Designing a minibinder for ribosome-binding factor A

How does a small helical protein grip a surface where oily side chains, charged groups and exposed backbone lie side by side? It must cover the nonpolar patches while giving partners to the polar groups it takes away from water. That is the problem posed by this site on ribosome-binding factor A from Thermodesulfobium.

Target sequence: MSVKAERLKETIRKELAVLLYELKDVRIKSMVSIMELDMSSDHKNIKVWVSIYGDEKSKEETMKGLVSASRFLRGELARRIGLKYAPQILFAIDNSLERGDKIFEILKKIEH

Starting binder, 77 residues: PPESRRERIRRISRKLRRKHPHEYEDLKLQLKKHVGIPRDEPIDPEKIEQKIAAMPETAPNIRRKKELRRILALLSQ

In silico complex, binder last:
């Protein structure tokens, strides 16, 4: 991956985190952290791996809100960064420990 | 002696800041979002605790308040 592609990915991550703060969909009831971005080689598709803190019901509702917001986020992201055209955004829950320590799974260890 | 809860929180906070700085910043934004303070306002533990305490004591909010307080403790290290 080129230096230019890595810089773009970092910029997208930062702006996406701000946009997630701004979302007002009431279904987004849980805290969301961006764990990783997978950007396609043509930069037209971004898979956003998220970690969501909460029980299964609140995670499901939060994902519904994120999916519903994807088209809005796509447009806002492109506008704020000045992209020629907006990449498609796909959210996925990072349930795997193979991706390293998960912020919210680590927080559950504080309970006892 | 076994690690205390406070020591565990401090260790996790340091690990998160060192190894996962983006996720640490995400956590700050998310805490602010869910307690309703501006993005640019610094985290003030007393103010945020007051906002958490003001949330209704419904069954879903009891768990949510506990989760928010854990996050606040992490970020206040």
């Amino acid at each position: 991956m080129s230096v230019k592609a890595e810089r773009l990915k970092e910029t997208i991550r930062k702006e996406l985190a701000v946009l997630l703060y701004e979302l007002k969909d009431v279904r987004i009831k849980s805290m969301v952290s961006i764990m990783e971005l997978d950007m396609s080689s043509d930069h037209k598709n971004i898979k956003v791996w998220v970690s969501i803190y909460g029980d299964e019901k609140s995670k499901e509702e939060t994902m519904k809100g994120l999916v519903s917001a994807s088209r809005f986020l796509r447009g806002e992201l492109a506008r704020r960064i000045g992209l020629k055209y907006a990449p498609q955004i796909l959210f996925a829950i990072d349930n795997s420990l193979e991706r390293g320590d998960k912020i919210f799974e680590i927080l559950k260890k504080i309970e006892h | 002696p076994p690690e205390s809860r406070r020591e565990r929180i401090r260790r996790i906070s340091r690990k998160l800041r060192r190894k996962h700085p983006h996720e640490y910043e995400d956590l700050k934004l998310q805490l602010k979002k869910h307690v309703g303070i501006p993005r640019d306002e610094p985290i003030d533990p007393e103010k945020i605790e007051q906002k958490i305490a003001a949330m209704p004591e419904t069954a879903p909010n009891i768990r949510r308040k506990k989760e928010l307080r854990r996050i606040l403790a992490l970020l206040s290290q």

All structures and outcomes here are computational predictions, and none comes from an assay. Each candidate is built on the reference, the best design so far, and compared with it. Mutations are always in the binder.

At the start, the binder's first helix lies against the target's Ile103, Ile106 and Ile110. Its second helix runs from the target's Arg13 and Tyr21 across the strand spanning Val32 to Met35, and its fourth meets the target's Met31, Tyr53 and Leu107.

1. Are His20 to Phe and Glu67 to Ile expected to enhance or reduce affinity? Result: Expected to reduce it greatly. In the reference, loop residue His20 only grazes the target's Asp101, while Glu67, in the fourth helix, rests against the target's Tyr53. Both mutations add nonpolar surface, but no reliable complex emerges to show which is at fault.

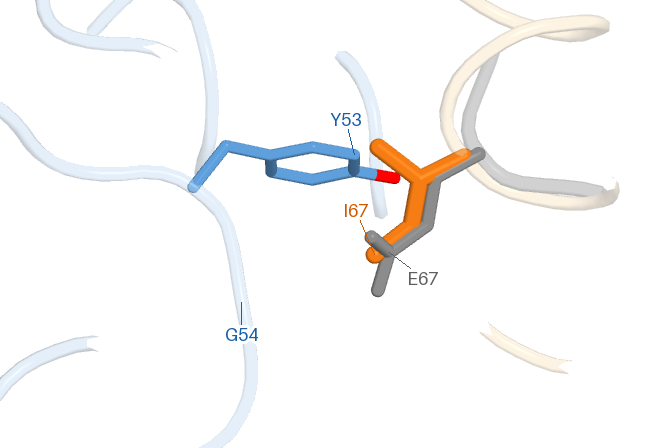
Glu67 to Ile, overlaid on the reference pose near the target's Tyr53 and Gly54, with the old side chain gray, the new one orange and target residues blue. These views use one predicted model apiece and draw its polar contacts as dashes; only those that persist from model to model count as bonds in the text.

2. If we introduce Glu23 to Tyr, Leu29 to Met and Leu74 to Ile, should the binder improve? Result: No, expect a decline. Met29 and Ile74 keep their predecessors' partners. Tyr23, in the second helix, gives up the target's Ile103 and reaches its Ser33, Tyr53 and Leu97. Meanwhile, binder Asp26 loses its hydrogen bond to the target's Ser33, and binder Leu27 leaves the target's Phe104. The large ring may gain its contacts at its neighbours' expense.

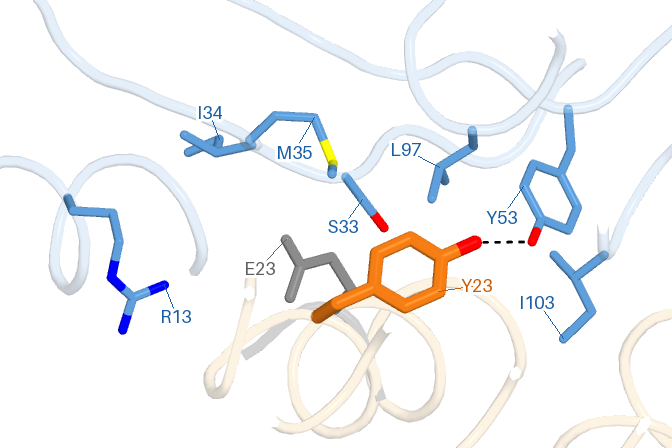
Glu23 to Tyr, with the target's Ser33, Met35, Tyr53, Leu97 and Ile103.

3. Do Ile9 to Phe and Lys33 to Trp disrupt association? Result: Yes, severe disruption is predicted, with no dependable bound arrangement. Ile9 normally touches the target's Ile110, and Lys33 hydrogen-bonds to the backbone of the target's Tyr21 and Leu23. Tryptophan cannot reproduce that flexible, amine-tipped reach, and either new ring could crowd the interface.

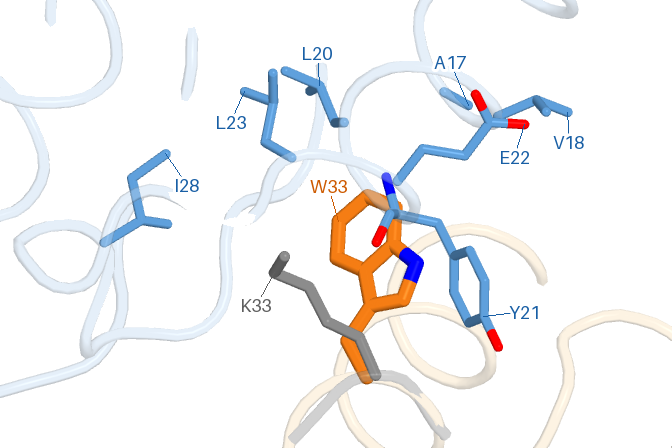
Lys33 to Trp, overlaid on the reference pose near the target's Tyr21 and Leu23.

4. With Arg8 to Gln, Asp26 to His and Leu74 to Thr, does the binder hold on differently? Result: Yes, it is predicted to lose much of its hold, and its placement becomes uncertain. Asp26 forms a salt bridge with the target's Arg13 and hydrogen-bonds to its Ser33 and Ile34 backbone, work that suits a small carboxylate better than histidine. The other mutations may also matter, since Arg8 bonds to the backbone of the target's Lys109 and Leu74 covers the target's Leu107.

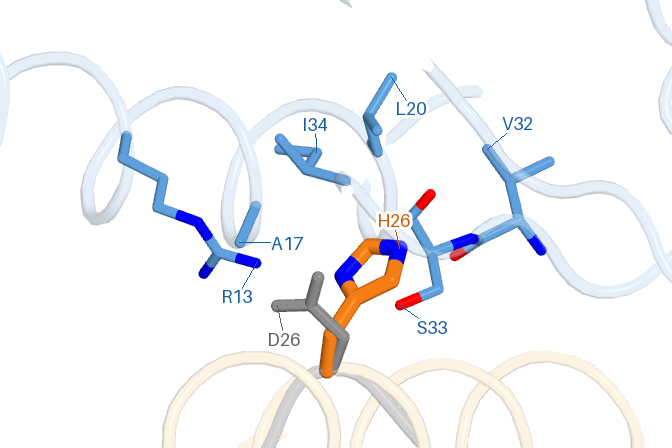
Asp26 to His, overlaid on the reference pose near the target's Arg13, Ser33 and Ile34.

5. Should Arg39 to Glu, Lys66 to His and Arg70 to Phe raise or lower affinity? Result: A steep fall is expected, with no convincing complex. Arg39 lies on the target's Val18 and Tyr21, Lys66 has no steady partner, and Arg70 bonds to the target's Tyr53 and Glu111. Phenylalanine can make neither polar bond, although the loss of positive charge at all three positions could also contribute.

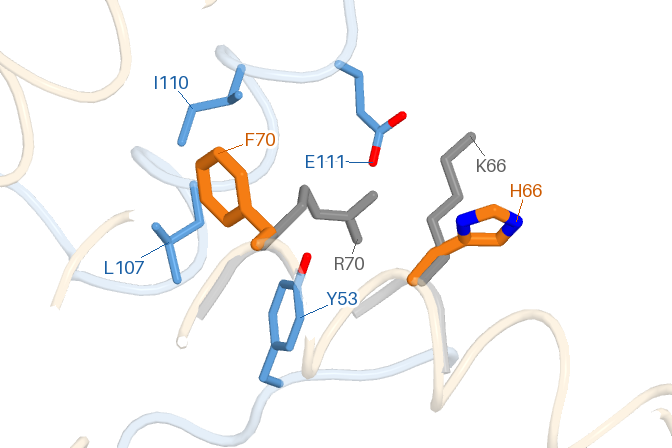
Arg70 to Phe and Lys66 to His, overlaid on the reference pose near the target's Tyr53 and Glu111.

6. If we make Glu23 to Gln and Arg70 to Gln, should we expect improvement? Result: Yes, improvement is expected, and this candidate becomes the reference. Gln23 stays on the target's Met35 but leaves its Ile103. Gln70 keeps the hydrogen bond to the target's Tyr53 but drops the salt bridge to its Glu111. Lost contacts do not explain a gain. One possibility is that neutral amides cost less than charges to bury beside nonpolar residues.

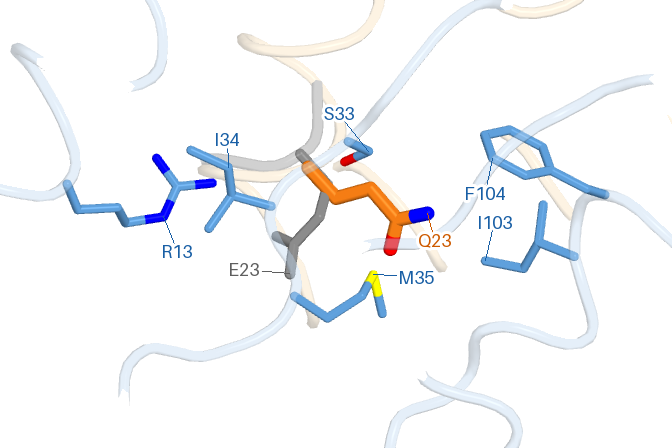
Glu23 to Gln, with the target's Ser33, Met35 and Ile103.

7. Do Arg64 to Asn and Glu67 to Ile interfere with association? Result: Yes, it is predicted to weaken. Position 64 remains at the fringe, and Ile67 adds the target's Leu107 to its contact with the target's Tyr53. Elsewhere, binder Arg5 loses its bond to the target's Ile110 backbone, while binder Ile12 and Gln23 leave the target's Ile106 and Met35. The local gain may come with a shift of the whole binder.

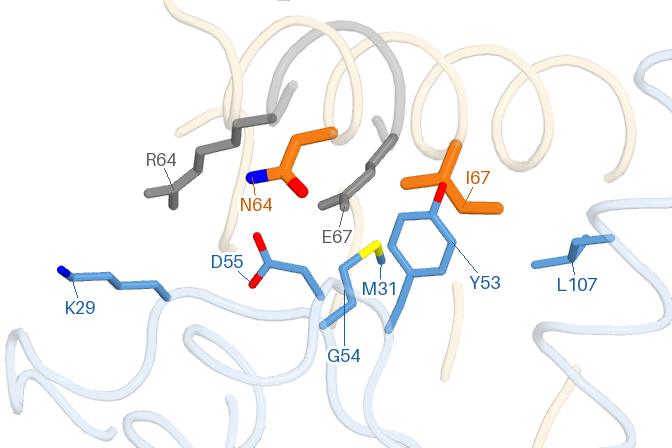
Glu67 to Ile and Arg64 to Asn, with the target's Lys29, Tyr53 and Leu107.

8. If we swap in Asp26 to Ser and His34 to Gln, does the grip change? Result: Yes, it is predicted to loosen. Ser26 still bonds to the target's Ile34 backbone, but loses the salt bridge to its Arg13 and the hydrogen bond to its Ser33. Gln34 keeps only the target's Met31, whereas histidine also engages its Lys29 and Ser30. New polar contacts elsewhere apparently cannot make up for these losses in the second helix.

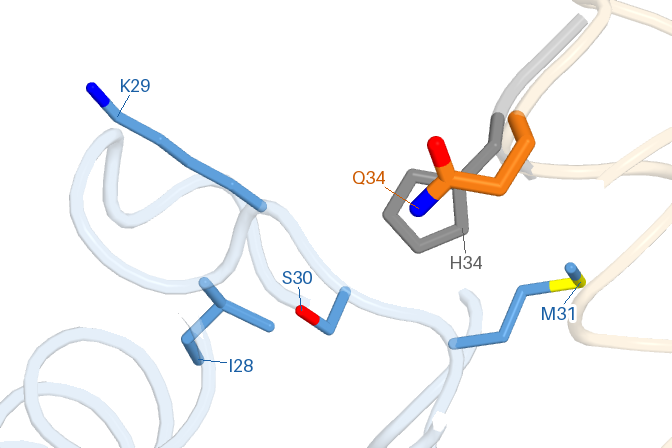
His34 to Gln, with the target's Lys29, Ser30 and Met31.

9. Are Leu31 to Gly and Leu68 to Phe expected to enhance or reduce affinity? Result: Expected to reduce it sharply, leaving no trustworthy complex. Leu68 sits against the target's Met31, which Leu31 only brushes. Glycine may destabilize the second helix, and phenylalanine may be too bulky for the space.

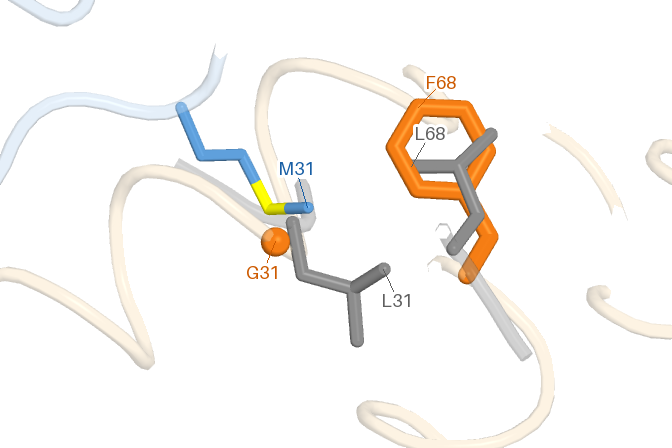
Leu68 to Phe and Leu31 to Gly, overlaid on the reference pose near the target's Met31.

10. Should Leu16 to Ile and Glu67 to Thr improve the binder? Result: No, expect a decline. Ile16 keeps the target's Ile103 and adds its Ile106, and Thr67 still touches its Tyr53. The only loss is binder Arg5's bond to the target's Ile110 backbone, so contacts explain little. Both new side chains branch close to the backbone, which may suit these helices poorly.

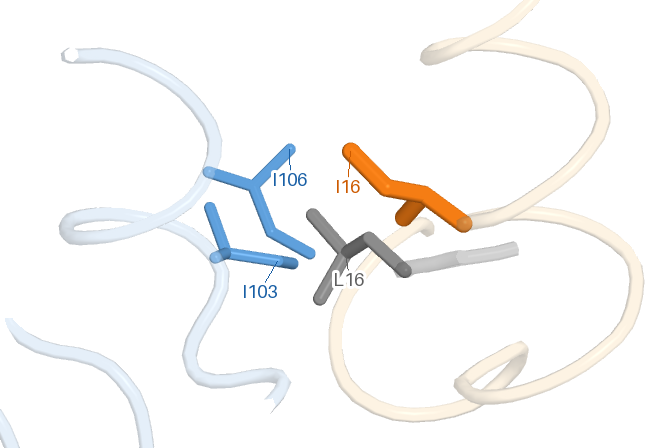
Leu16 to Ile, with the target's Ile103 and Ile106.

11. Do His22 to Tyr, Gln23 to Glu and Gln70 to Met disrupt association? Result: Yes, the predicted damage is large, and no binding mode is credible. His22 hydrogen-bonds to the target's Glu10 and leans on its Arg13, where tyrosine may fit badly. Glu23 restores a charge beside the target's Met35, and Met70 gives up the hydrogen bond to its Tyr53. Any of these could contribute.

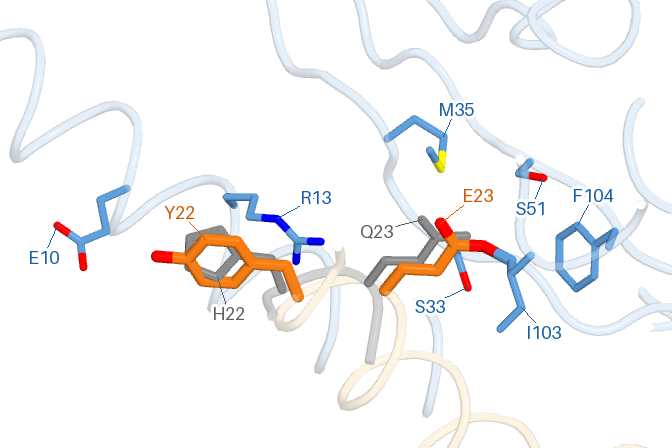
Gln23 to Glu and His22 to Tyr, with the target's Glu10, Arg13 and Met35.

12. With Arg39 to Lys and Pro60 to Glu, does the binder hold on differently? Result: Yes, it is predicted to hold on better, and both mutations enter the reference. Lys39 preserves arginine's contacts with the target's Val18 and Tyr21. Pro60, in the fourth helix, has no steady partner, whereas Glu60 forms a salt bridge with the target's Lys29. That new pair is a plausible source of the gain, though it is not tested alone.

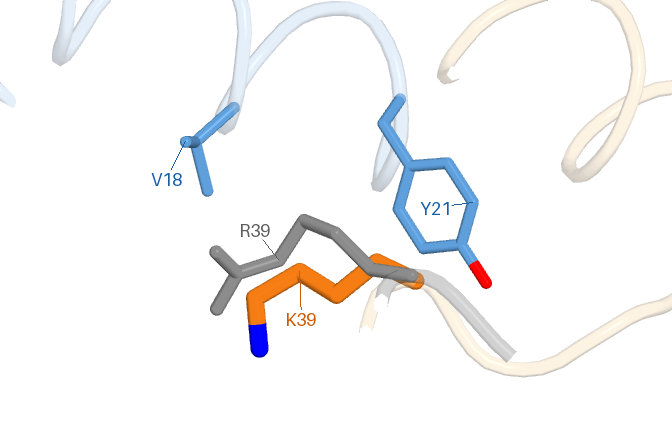
Arg39 to Lys, with the target's Val18 and Tyr21.

13. Should His20 to Phe, His22 to Lys and Lys39 to Ile raise or lower affinity? Result: A rise is expected, and all three are carried forward. Phe20 extends histidine's contact with the target's Asp101 to its Met35 and Ile106. Lys22 turns a hydrogen bond with the target's Glu10 into a salt bridge. Ile39 keeps the target's Val18 and Tyr21, offering them a wholly nonpolar side chain. Phe20 also appears in candidate 1, so its value may depend on the accompanying residues.

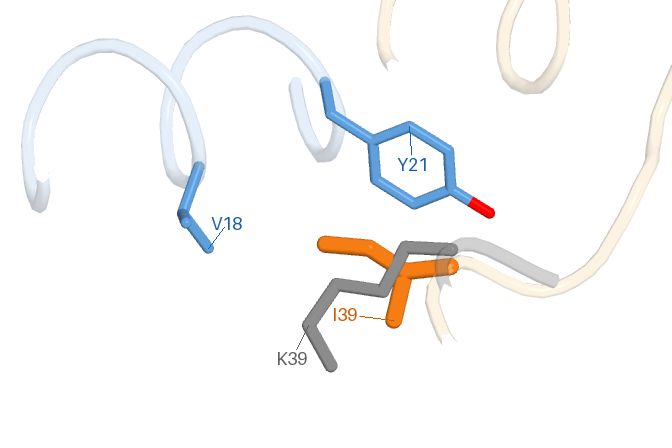
Lys39 to Ile, with the target's Val18 and Tyr21.

14. If we introduce Arg8 to Lys and Lys15 to Glu, should the binder improve? Result: No, expect no meaningful change, so the reference stays. Lys8 gives up packing against the target's Ile110 and His112 but bonds to the backbone of its Lys109 and His112. Glu15 loses a salt bridge to the target's Asp101 while removing a like-charge clash with its Lys109. These effects may cancel.

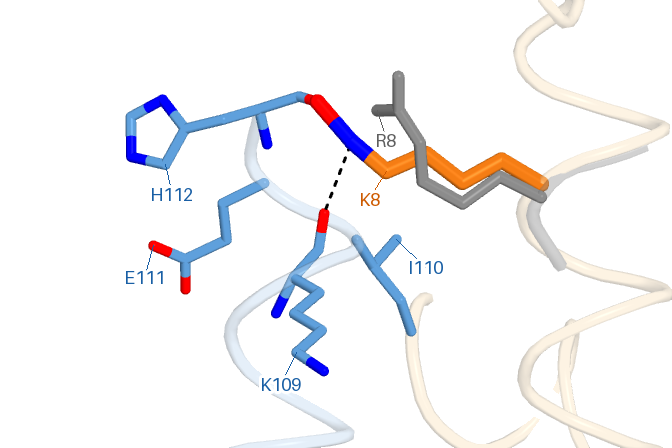
Arg8 to Lys, with the target's Lys109, Ile110 and His112.

15. Do Arg8 to Lys, Ile37 to Leu and Glu67 to Ile interfere with association? Result: Yes, a large loss is predicted. Lys8 trades the target's His112 for its Lys109 backbone, Leu37 keeps a backbone bond to its Tyr21, and Ile67 stays on its Tyr53. Binder Phe20, Arg63 and Lys66 lose contacts with the target's Met35, Asp55 and Glu111, respectively. Since candidate 14 tolerates Lys8, suspicion falls more on the other two mutations.

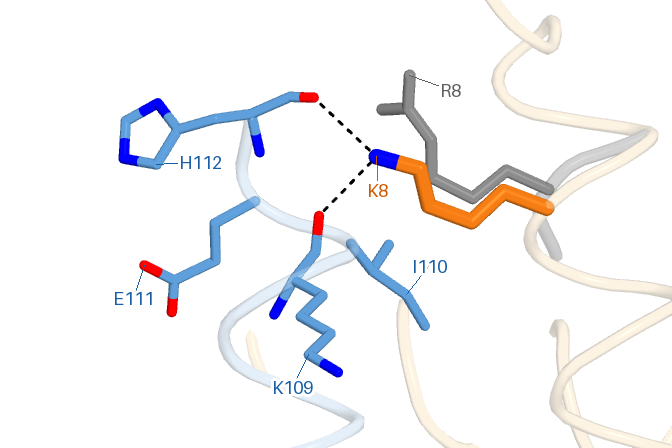
Arg8 to Lys, with the target's Lys109 through His112.

16. If we swap in Ile39 to Lys and Arg64 to Asn, does the grip change? Result: Yes, it is predicted to loosen greatly. Lys39 retains isoleucine's partners, and Asn64 loses only a glancing contact with the target's Lys29. Binder Glu60 also stops packing against that lysine, and binder Asp26 loses its bond to the target's Ser33. These modest changes hardly account for so large a drop.

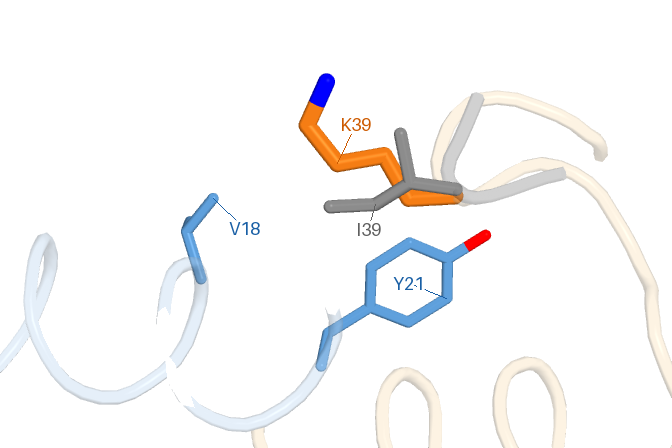
Ile39 to Lys, with the target's Val18 and Tyr21.

17. Are Ile12 to Leu, Arg64 to Asn and Leu68 to Gln expected to enhance or reduce affinity? Result: Expected to do neither, and the reference is kept. Leu12 covers the same stretch of the target, Ile106, Lys109 and Ile110. Gln68 still meets the target's Met31, and Asn64 remains peripheral. Because Asn64 is tolerated here, Lys39 becomes the likelier cause of the decline in candidate 16.

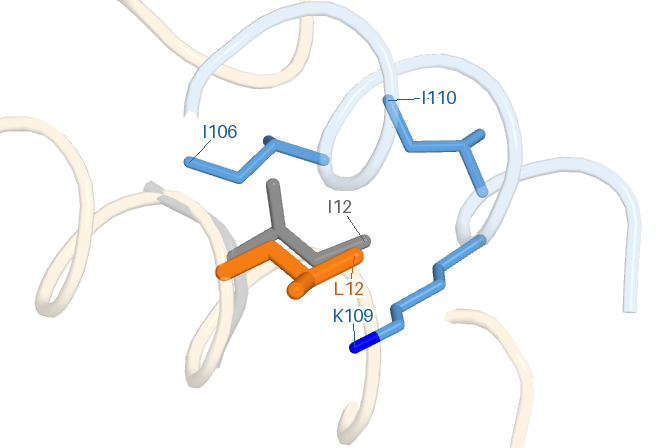
Ile12 to Leu, with the target's Ile106, Lys109 and Ile110.

18. Should Ile39 to Lys, Glu67 to Ile and Leu75 to Val improve the binder? Result: No, expect a steep decline, with no reliable complex. Leu75 has no steady target partner. The other mutations put a charge back beside the target's Val18 and Tyr21 and remove one beside its Tyr53, both changes seen in earlier declines.

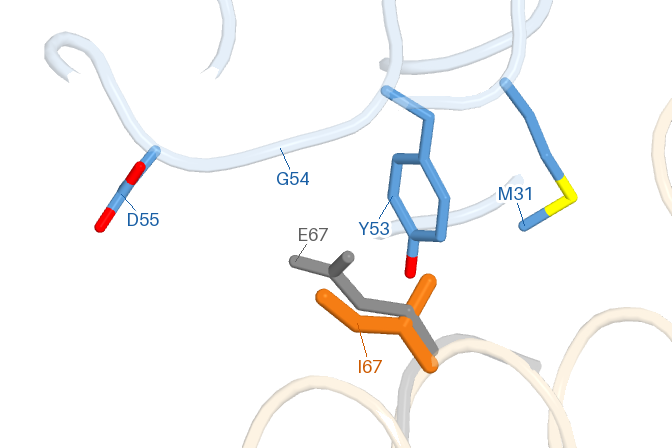
Glu67 to Ile, overlaid on the reference pose near the target's Met31, Tyr53 and Asp55.

The best design overall is candidate 13, which has a confidently modelled interface and is predicted to bind far better than the start. It carries His20 to Phe, His22 to Lys, Glu23 to Gln, Arg39 to Ile, Pro60 to Glu and Arg70 to Gln.

Final sequence: PPESRRERIRRISRKLRRKFPKQYEDLKLQLKKHVGIPIDEPIDPEKIEQKIAAMPETAENIRRKKELRQILALLSQ

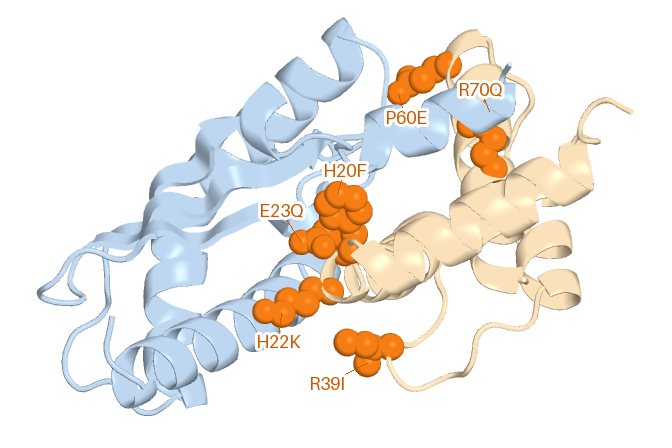
The whole final complex, with the target pale blue, the binder pale orange and side chains that differ from the start as orange spheres.

What, then, does this target want? The predictions favor nonpolar side chains at binder positions 9, 12, 16, 27, 71 and 74, covering the target's helix from Ile103 to Ile110. They also favor Phe20 beside the target's Met35 and Ile39 against its Val18 and Tyr21.

Among polar residues, they favor Asp26 facing the target's Arg13 and Ser33, Lys33 and His34 bonding to target backbone, and neutral amides at binder positions 23 and 70. Lys22 and Glu60 supply charges that complement the target's Glu10 and Lys29.

They weigh against replacing Asp26, putting large rings at binder positions 9, 23, 33 or 68, or making position 70 nonpolar. Glu67 also seems best kept, since every candidate with isoleucine or threonine there declines. Because mutations always come in groups, each of these preferences remains an inference.